Variants of a nanobody against transcription-repair coupling factor

The target is transcription-repair coupling factor from Verrucomicrobiota, possibly a single domain of it.

Target sequence: MLVHTVYFYLKPEISESEKAQFVKQVKTLEKIETVRSFYVGTPAATPDRPVIRKDYSVALTVVLDDLEGHDIYQVHQIHKDFIANNNHLWAEVVIYDAN

Starting nanobody, numbered sequentially from its first residue: DVQLQESGGGSVQAGGSLTLSCTASGLEDFLDIFGWYRQAPGKERELIATIIDEDNITYKDSVQGRFIITRDNTGDNTKSTVTLQMNRLKPEDTAVYYCNTKPWFRATETWGQGTRVTVSS

Predicted complex (target, then binder):
Amino acid sequence: MLVHTVYFYLKPEISESEKAQFVKQVKTLEKIETVRSFYVGTPAATPDRPVIRKDYSVALTVVLDDLEGHDIYQVHQIHKDFIANNNHLWAEVVIYDAN
Amino acid sequence: DVQLQESGGGSVQAGGSLTLSCTASGLEDFLDIFGWYRQAPGKERELIATIIDEDNITYKDSVQGRFIITRDNTGDNTKSTVTLQMNRLKPEDTAVYYCNTKPWFRATETWGQGTRVTVSS
């Protein structure tokens, strides 16, 4: 099992309505056939603590079966289209992969 | 560091063809996005074509059907050659042509130096 965790940092000029539309675009990634589990959200209202990072805009967690499933996900046309259509919105994307 | 080098510019009569080349090194990912831009005298720089790979290509309407963008990643994933085949050139295609790239995961862009294309009537 591979856990693919992604944090999107949107550009500061992106409005809340544009952010909501972006979240809908992120949800389209769930349709990729190698996705086992899929969650998307924004920073939770947990208490502020120095160890808690809330500076990202959108968080995505994708559970895949293995490295082969991850490779299929990465080159899938849905994933490429997502990047092409939305990369202008983010300042940075940070990825943590674990298995 | 990402580095880009354009080549292939020059002068040609209207109706002719030119091929521009952009060699890239130091790329951070295989999904890096490439673009060709142009800037005519007295005008703003405009995006004319983009490519991630053969399945994700866009063209500005004014060059659709005349220009062909391709990308070749022969070698390792840190290097690429992006080509712009320009056919049926018109005097209004006269401009300095720029290659650019960005990693898909951040906003930082790298630009080439530009290569001049002159189309005479």
């Amino acid at each position: 099992m591979l856990v693919h965790t992604v944090y999107f940092y949107l550009k500061p000029e992106i409005s809340e309505s544009e952010k909501a539309q972006f979240v809908k675009q992120v949800k389209t990634l769930e349709k990729i056939e190698t996705v086992r589990s899929f969650y998307v959200g924004t920073p939770a209202a947990t208490p502020d603590r120095p160890v808690i990072r809330k500076d990202y805009s959108v968080a995505l967690t994708v559970v895949l079966d293995d490295l082969e499933g991850h490779d299929i996900y990465q080159v899938h046309q849905i994933h490429k289209d997502f990047i092409a259509n939305n990369n202008h919105l983010w300042a940075e994307v940070v990825i943590y992969d674990a298995n | 560091d990402v580095q880009l080098q354009e080549s292939g510019g020059g002068s040609v009569q209207a109706g002719g063809s030119l091929t521009l080349s952009c060699t890239a090194s130091g790329l951070e990912d295989f999904l890096d996005i490439f673009g060709w831009y142009r800037q005519a005298p007295g005008k703003e720089r405009e995006l004319i074509a983009t490519i991630i790979d053969e399945d994700n290509i866009t063209y500005k309407d004014s060059v659709q059907g005349r220009f062909i963008i391709t990308r070749d990643n022969t070698g390792d994933n840190t290097k690429s050659t992006v080509t712009l085949q320009m056919n049926r050139l018109k005097p209004e295609d006269t401009a300095v042509y720029y290659c650019n790239t960005k990693p898909w995961f951040r906003a930082t862009e790298t630009w080439g130096q530009g290569t001049r294309v002159t189309v005479s009537s």

Every structure and every outcome below is a computational prediction; none comes from a binding assay.

1. The first variant carries p.Arg106Leu, in the CDR3 loop. The starting design has no trustworthy predicted pose, so no contacts can be assigned to Arg106. The variant outperforms the starting design in silico and becomes the incumbent. In its modelled complex, Leu106 rests against target Glu92. That contact alone does not explain the gain, since a positively charged arginine might also be expected to suit an acidic neighbour.

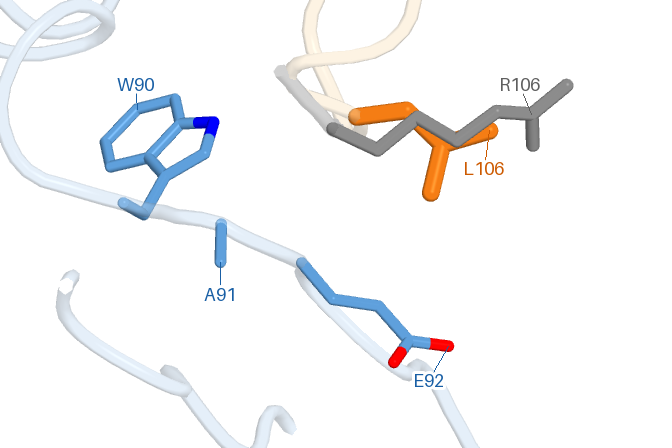
Close-up of p.Arg106Leu, with the old side chain gray, the new one orange and the target's Trp90, Ala91 and Glu92 blue. Dashes in these pictures mark polar contacts in a single prediction; the text follows the consensus of the predictions, so the two can differ.

2. Next comes p.Ala107Thr, one position along CDR3. In the incumbent, Ala107 pairs backbone to backbone with target Ala91 through a hydrogen bond and lies against the same residue. The mutation is predicted to be deleterious, and the incumbent stays. The variant's pose is too uncertain to assign new contacts. Threonine is bulkier than alanine, so crowding beside Ala91 is a plausible cause.

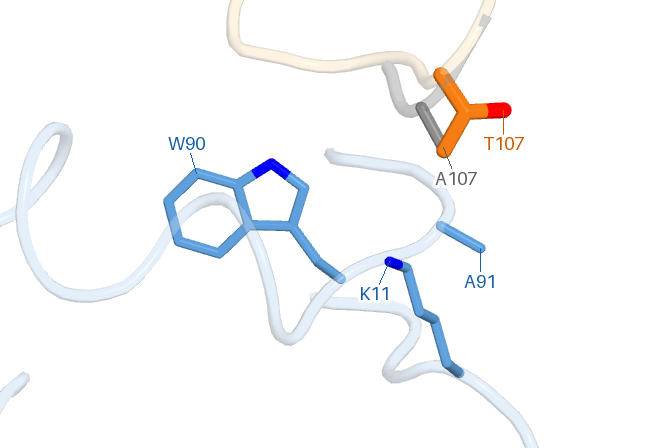
Close-up of p.Ala107Thr beside the target's Trp90 and Ala91, with Lys11 also drawn.

3. This variant carries p.Phe105Leu, also in CDR3. Phe105 forms a backbone-to-backbone hydrogen bond with target Val93 and packs against it. Predicted affinity falls sharply, and the incumbent is retained. No reliable placement emerges for Leu105. Leucine is still hydrophobic but lacks an aromatic ring, which suggests that the ring itself matters here.

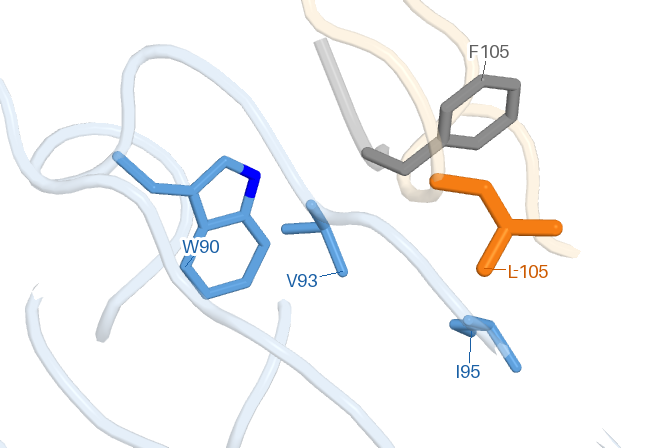
Close-up of p.Phe105Leu near the target's Trp90, Val93 and Ile95.

4. Two neighbouring CDR3 mutations are made together: p.Leu106Pro and p.Ala107Val. In the incumbent, Leu106 lies on target Glu92, while Ala107 has its backbone pairing and close packing with Ala91. The pair is predicted to be severely damaging, so the incumbent is unchanged. The contacts of the new residues cannot be read with confidence. Proline restricts the backbone and valine adds bulk, and either could disturb this stretch; the variant does not separate them.

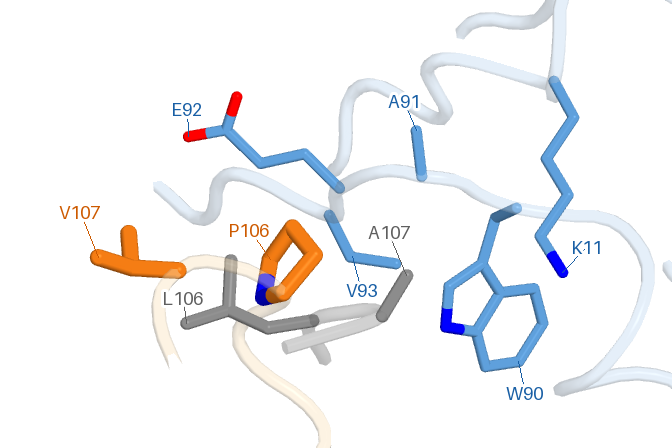
Close-up of p.Leu106Pro and p.Ala107Val, laid onto the earlier design's pose, with the target's Trp90, Ala91, Glu92 and Val93 among the residues drawn.

5. Attention moves to CDR2 with p.Asp53Thr. Asp53 forms a salt bridge with target Lys80. The variant underperforms the incumbent in silico and is not carried forward. Its interface is not confidently modelled, so any new role for Thr53 is unknown. Threonine has no charge to offer Lys80, and losing that attraction probably contributes.

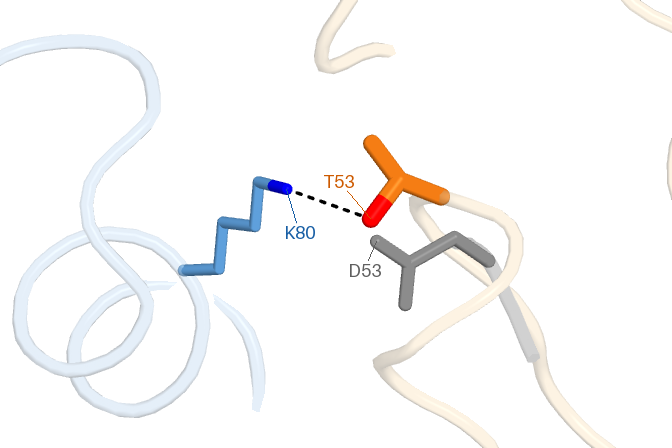
Close-up of p.Asp53Thr facing the target's Lys80.

6. Here p.Lys102Leu and p.Phe105Tyr are combined in CDR3. Lys102 hydrogen-bonds to target Asn87, and Phe105 pairs with and packs on Val93. Together the mutations are predicted to be strongly harmful, and the incumbent holds its place. The model gives no dependable contacts for either new residue. Leucine's side chain cannot form a hydrogen bond to Asn87, a likely cost, though this variant alone cannot say which mutation does the damage.

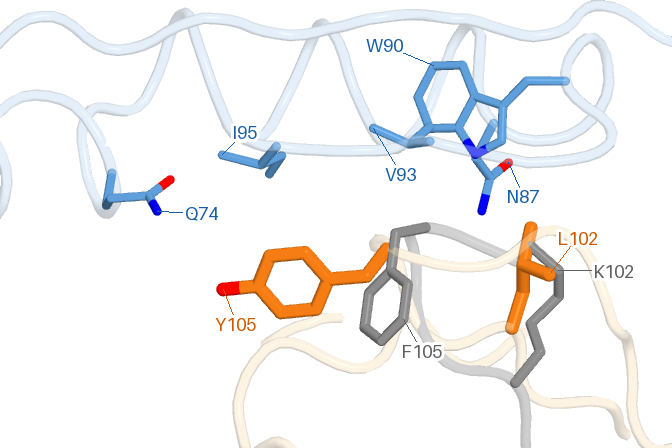
Close-up of p.Lys102Leu and p.Phe105Tyr, with the target's Asn87, Trp90 and Val93 among the residues drawn.

7. Three mutations span two loops: p.Leu31Thr and p.Ile33Thr in CDR1, and p.Asp53Ser in CDR2. Leu31 packs on target Lys80 and Ile83, Ile33 on Asn87, and Asp53 holds its salt bridge with Lys80. Predicted affinity falls by a large margin; the incumbent remains. The new complex cannot be placed reliably. The variant trades two hydrophobic side chains and a charge for small polar groups, which probably weakens the contact, but the individual costs are unresolved.

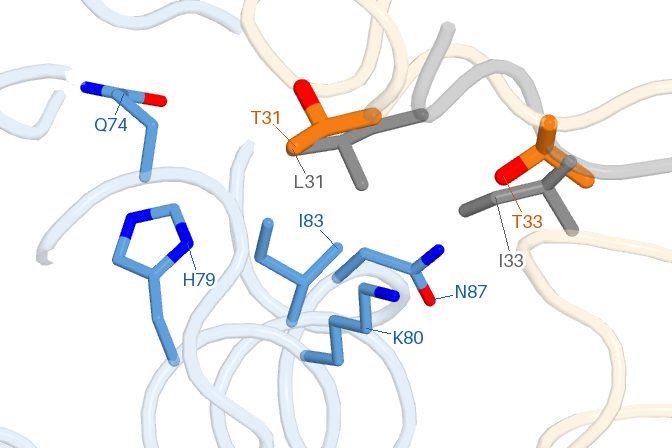
Close-up of p.Leu31Thr and p.Ile33Thr, with the target's Lys80, Ile83 and Asn87 among the residues drawn.

8. The next variant joins p.Ile52Ser in CDR2 to p.Phe105Ile in CDR3. Ile52 packs on target Ala84, and Phe105 pairs with and packs on Val93. The combination is predicted to be highly deleterious, leaving the incumbent in place. Neither replacement has a contact that can be trusted. Isoleucine at 105, like the leucine tried earlier, is hydrophobic without being aromatic; that may be part of the problem, alongside the small polar serine at 52.

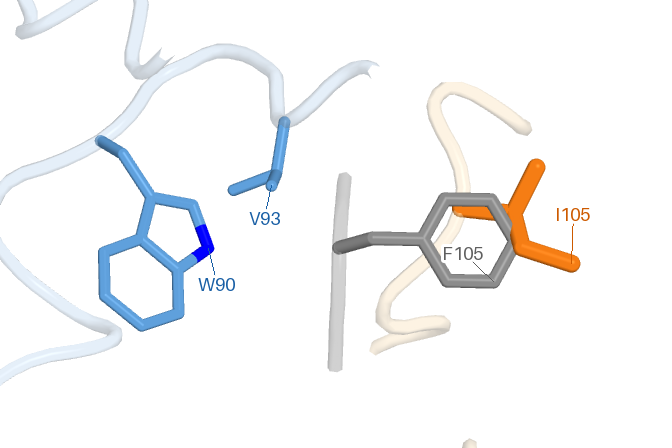
Close-up of p.Phe105Ile, laid onto the earlier design's pose, with the target's Trp90 and Val93.

9. Two tyrosines are introduced: p.Leu31Tyr in CDR1 and p.Asp55Tyr in CDR2. Leu31 packs on target Lys80 and Ile83, whereas Asp55 only grazes Gln77. In silico the variant falls far short of the incumbent, which is kept. Its binding pose is unclear. Tyrosine is much larger than leucine and may not fit where Leu31 sits, but the effect of position 55 is not isolated.

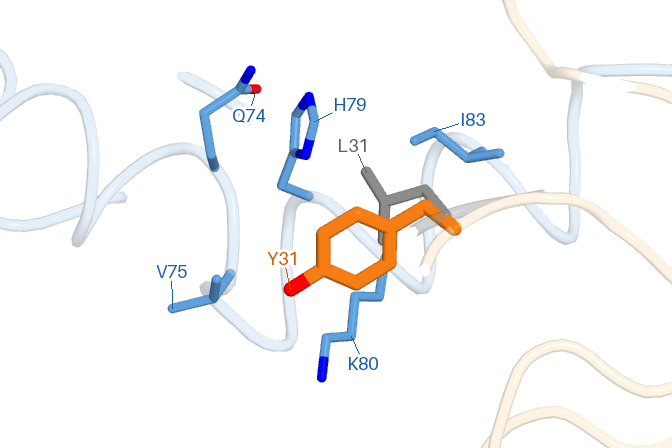
Close-up of p.Leu31Tyr, laid onto the earlier design's pose, with the target's Lys80 and Ile83 among the residues drawn.

10. A single CDR3 mutation follows, p.Trp104Val. Trp104 packs across target Ile83, Trp90, Val93 and Ile95, and its backbone hydrogen-bonds to Trp90. The mutation is predicted to be damaging, and the incumbent goes forward unchanged. Val104 cannot be assigned reliable contacts. Valine is hydrophobic but far smaller, so it probably cannot cover the same broad nonpolar patch.

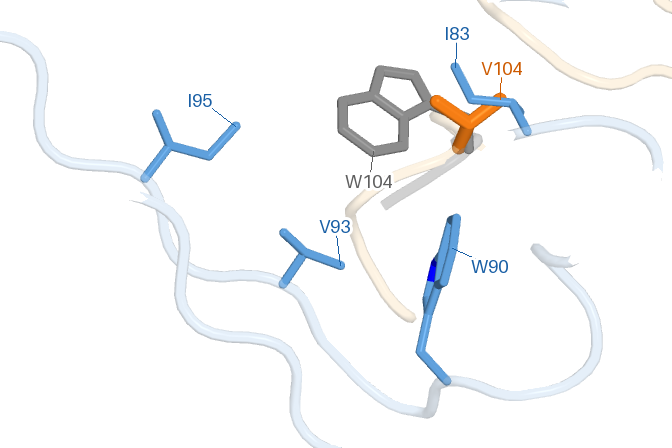
Close-up of p.Trp104Val against the target's Ile83, Trp90, Val93 and Ile95.

11. One mutation is made in each CDR: p.Leu31Val, p.Asp53Ile and p.Ala107Leu. The old residues respectively pack on target Lys80 and Ile83, form a salt bridge with Lys80, and pair with and pack on Ala91. The set is predicted to be very harmful, so the incumbent stands. No firm contacts can be described for the variant. Removing the negative charge opposite Lys80 is one likely cost, but three simultaneous changes prevent a finer attribution.

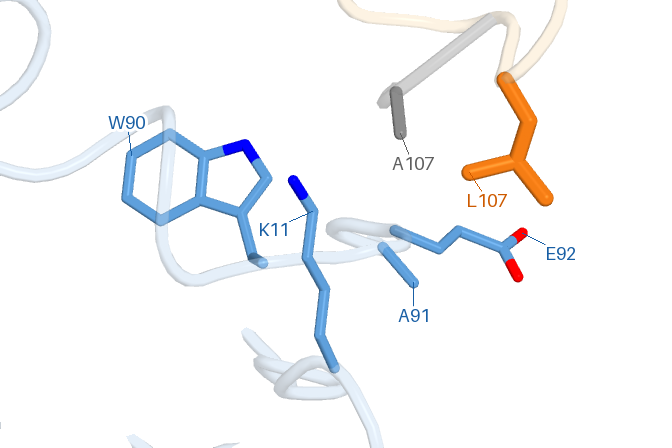
Close-up of p.Ala107Leu, laid onto the earlier design's pose, with the target's Trp90, Ala91 and Glu92 among the residues drawn.

12. In CDR1, p.Phe30Met replaces an aromatic residue that packs on target Gln74 and Val75. The mutation is predicted to be neutral, and the incumbent is kept. Met30 makes no lasting contact with the target. The unchanged outcome suggests that the phenylalanine's packing contributes little.

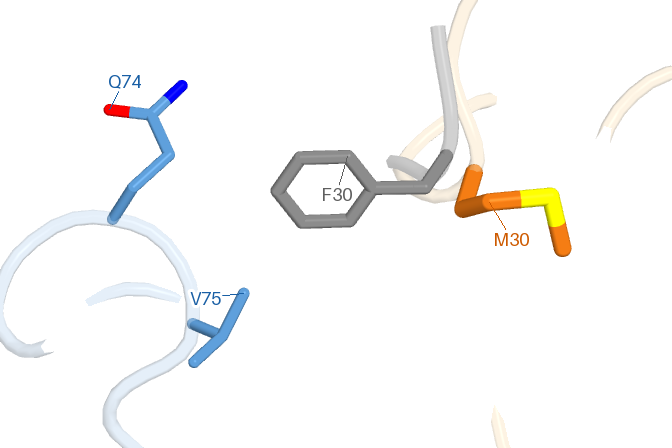
Close-up of p.Phe30Met near the target's Gln74 and Val75.

13. This variant combines p.Asp29Ser in CDR1 with p.Phe105Tyr and p.Leu106Arg in CDR3. Asp29 has no stable target contact, Phe105 pairs with and packs on Val93, and Leu106 lies on Glu92. As a set the mutations are predicted to be tolerated, with no clear change, and the incumbent stays. Ser29 also stays clear of the target. Tyr105 preserves both interactions with Val93, plausibly because it keeps the aromatic ring, while Arg106 only brushes Trp90, Ala91 and Glu92.

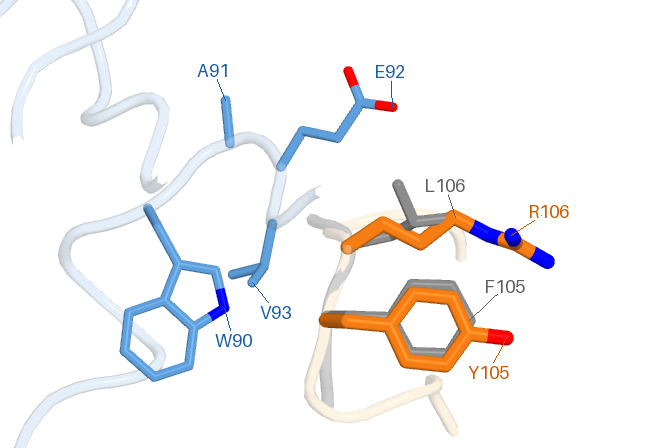
Close-up of p.Phe105Tyr and p.Leu106Arg, with the target's Trp90, Ala91, Glu92 and Val93.

14. Now p.Ile52Leu in CDR2 is paired with p.Phe105Tyr in CDR3. Ile52 packs on target Ala84; Phe105 pairs with and packs on Val93. Predicted affinity rises markedly, and this variant becomes the incumbent. Leu52 now reaches Lys80 and Ile83 as well as Ala84, while Tyr105 keeps its place on Val93. Elsewhere, Asp53 exchanges its Lys80 salt bridge for a hydrogen bond to Gln77, Asp55 packs on Gln77, and the Trp104 backbone gains a hydrogen bond to Asn87. Phe30 loses Gln74, and Leu31 loses Lys80. The wider hydrophobic contact of Leu52 is a likely contributor, but the two mutations are not tested apart.

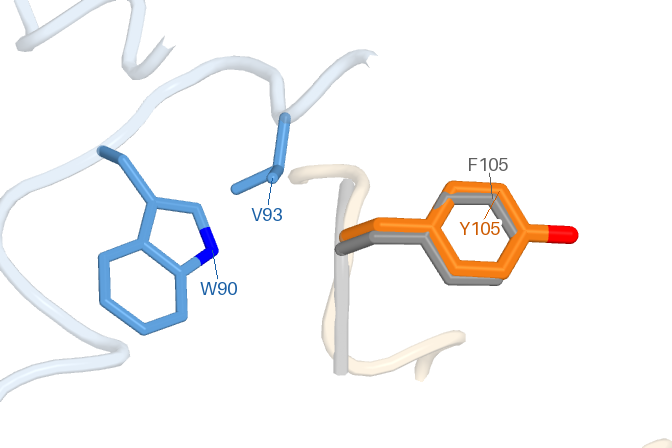
Close-up of p.Phe105Tyr beside the target's Trp90 and Val93.

15. Building on that design, the next variant carries p.Phe30Gly in CDR1, p.Asp55Tyr in CDR2 and p.Leu106Arg in CDR3. Phe30 no longer has a steady contact, Asp55 packs on target Gln77, and Leu106 merely skims Ala91 and Glu92. The combination is predicted to be advantageous and replaces the incumbent. Gly30 remains uninvolved, Tyr55 still packs on Gln77, and Arg106 lightly touches Trp90, Ala91 and Glu92. Leu31 regains Lys80, but the Trp104 backbone loses its bond to Asn87. Tyrosine offers more surface than aspartate for packing on Gln77, a possible source of the gain, though the contacts do not settle which mutation helps.

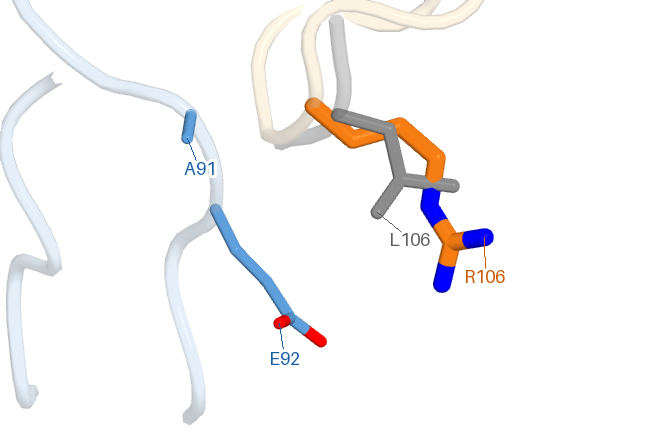
Close-up of p.Leu106Arg near the target's Ala91 and Glu92.

16. Positions 52 and 105 are revisited with p.Leu52Val and p.Tyr105Lys. Leu52 packs on target Lys80, Ile83 and Ala84, and Tyr105 pairs with and packs on Val93. The variant is predicted to be far inferior, and the incumbent is retained. Its new contacts remain undefined. Lysine replaces an aromatic ring with a flexible charged chain beside nonpolar Val93, a probable penalty; valine's shorter reach may add to it.

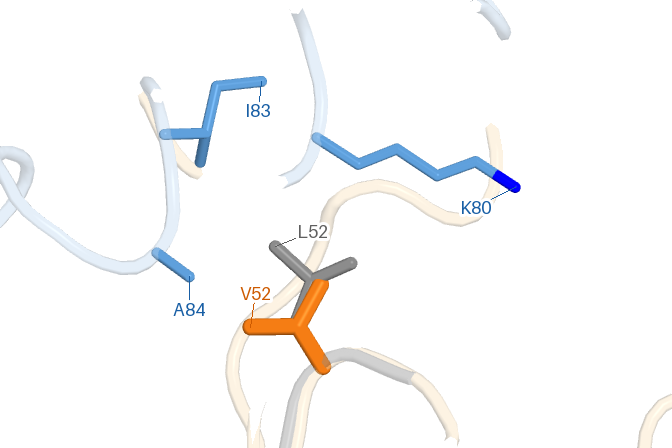
Close-up of p.Leu52Val, laid onto the earlier design's pose, with the target's Lys80, Ile83 and Ala84.

17. Three mutations are joined: p.Asn56Asp in CDR2, with p.Lys102Val and p.Tyr105Leu in CDR3. Asn56 hydrogen-bonds to target Asp81 and packs on Ala84, Lys102 hydrogen-bonds to Asn87, and Tyr105 pairs with and packs on Val93. Predicted affinity drops steeply, so the incumbent persists. No convincing interface is modelled. Aspartate at 56 would set a negative charge near Asp81, where repulsion is likely, but the share of each mutation is unknown.

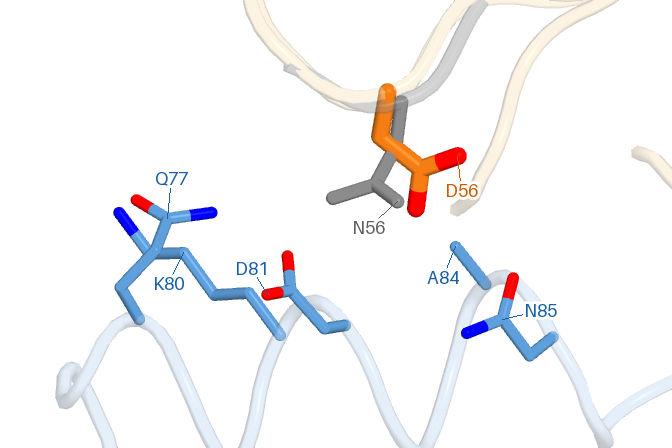
Close-up of p.Asn56Asp, laid onto the earlier design's pose, with the target's Asp81 and Ala84 among the residues drawn.

18. Two CDR1 mutations, p.Leu31Asp and p.Ile33Tyr, are tested together. Leu31 packs on target Lys80 and Ile83, and Ile33 packs on Asn87. The pair is predicted to be profoundly damaging, and the incumbent is not displaced. The position of the altered loop is uncertain. Aspartate might attract Lys80, but it is poorly suited to packing on Ile83; the larger tyrosine at 33 may also fit badly.

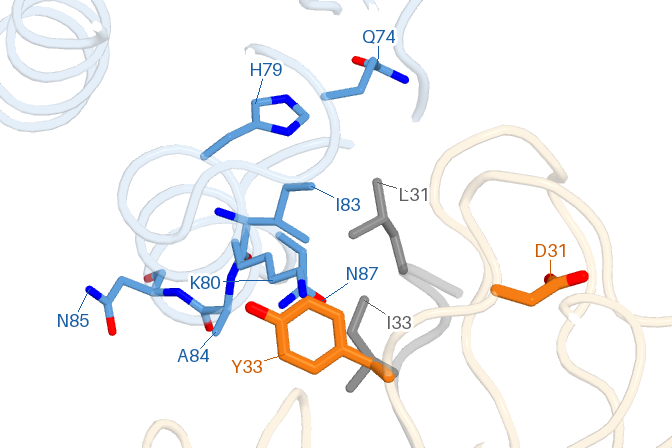
Close-up of p.Leu31Asp and p.Ile33Tyr, laid onto the earlier design's pose, with the target's Lys80, Ile83 and Asn87 among the residues drawn.

The best design overall is the variant from paragraph 15, predicted to be far better than the starting nanobody. It differs from the start by p.Phe30Gly, p.Ile52Leu, p.Asp55Tyr and p.Phe105Tyr; position 106 has returned to arginine.

Final nanobody sequence: DVQLQESGGGSVQAGGSLTLSCTASGLEDGLDIFGWYRQAPGKERELIATILDEYNITYKDSVQGRFIITRDNTGDNTKSTVTLQMNRLKPEDTAVYYCNTKPWYRATETWGQGTRVTVSS

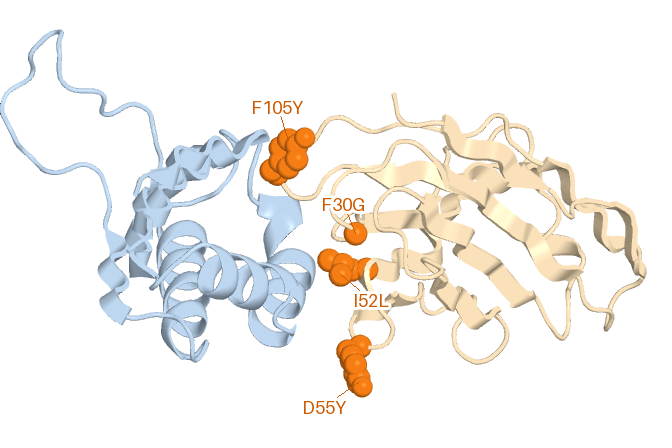
The whole final complex, with the target pale blue, the binder pale orange and the side chains that differ from the start shown as orange spheres.

What this target wants from a binder, as far as the predictions show, is a hydrophobic core framed by polar contacts. The clearest demand is for aromatic residues in CDR3. Trp104 covers target Ile83, Trp90, Val93 and Ile95, and valine alone is a poor substitute. At 105, phenylalanine and tyrosine both sit well on Val93, whereas leucine alone is strongly disfavored; isoleucine and lysine also appear only in failing combinations.

In CDR1 and CDR2, the predictions favor leucine at 31 and 52 and isoleucine at 33, facing the helical surface around Lys80, Ile83, Ala84 and Asn87. Polar, charged or differently sized replacements there accompany large losses, but always alongside other mutations, so the preference is less certain.

Around this core, polar side chains should match their neighbours. Lys102 reaches Asn87, and Asn56 reaches Asp81, where an added negative charge is best avoided. Asp53 is worth keeping: threonine is worse there, although its partner shifts from Lys80 to Gln77 and it ends close to the like-charged Asp81. Tyr55 suits Gln77 in the final design, yet its separate benefit is unproven.

Small size seems best at 107, where threonine is unfavorable and larger hydrophobic residues occur only in failing sets. Positions 30 and 106 are more permissive: methionine at 30 changes little, and both leucine and arginine at 106 appear in successful designs. Proline at 106 remains suspect, not isolated.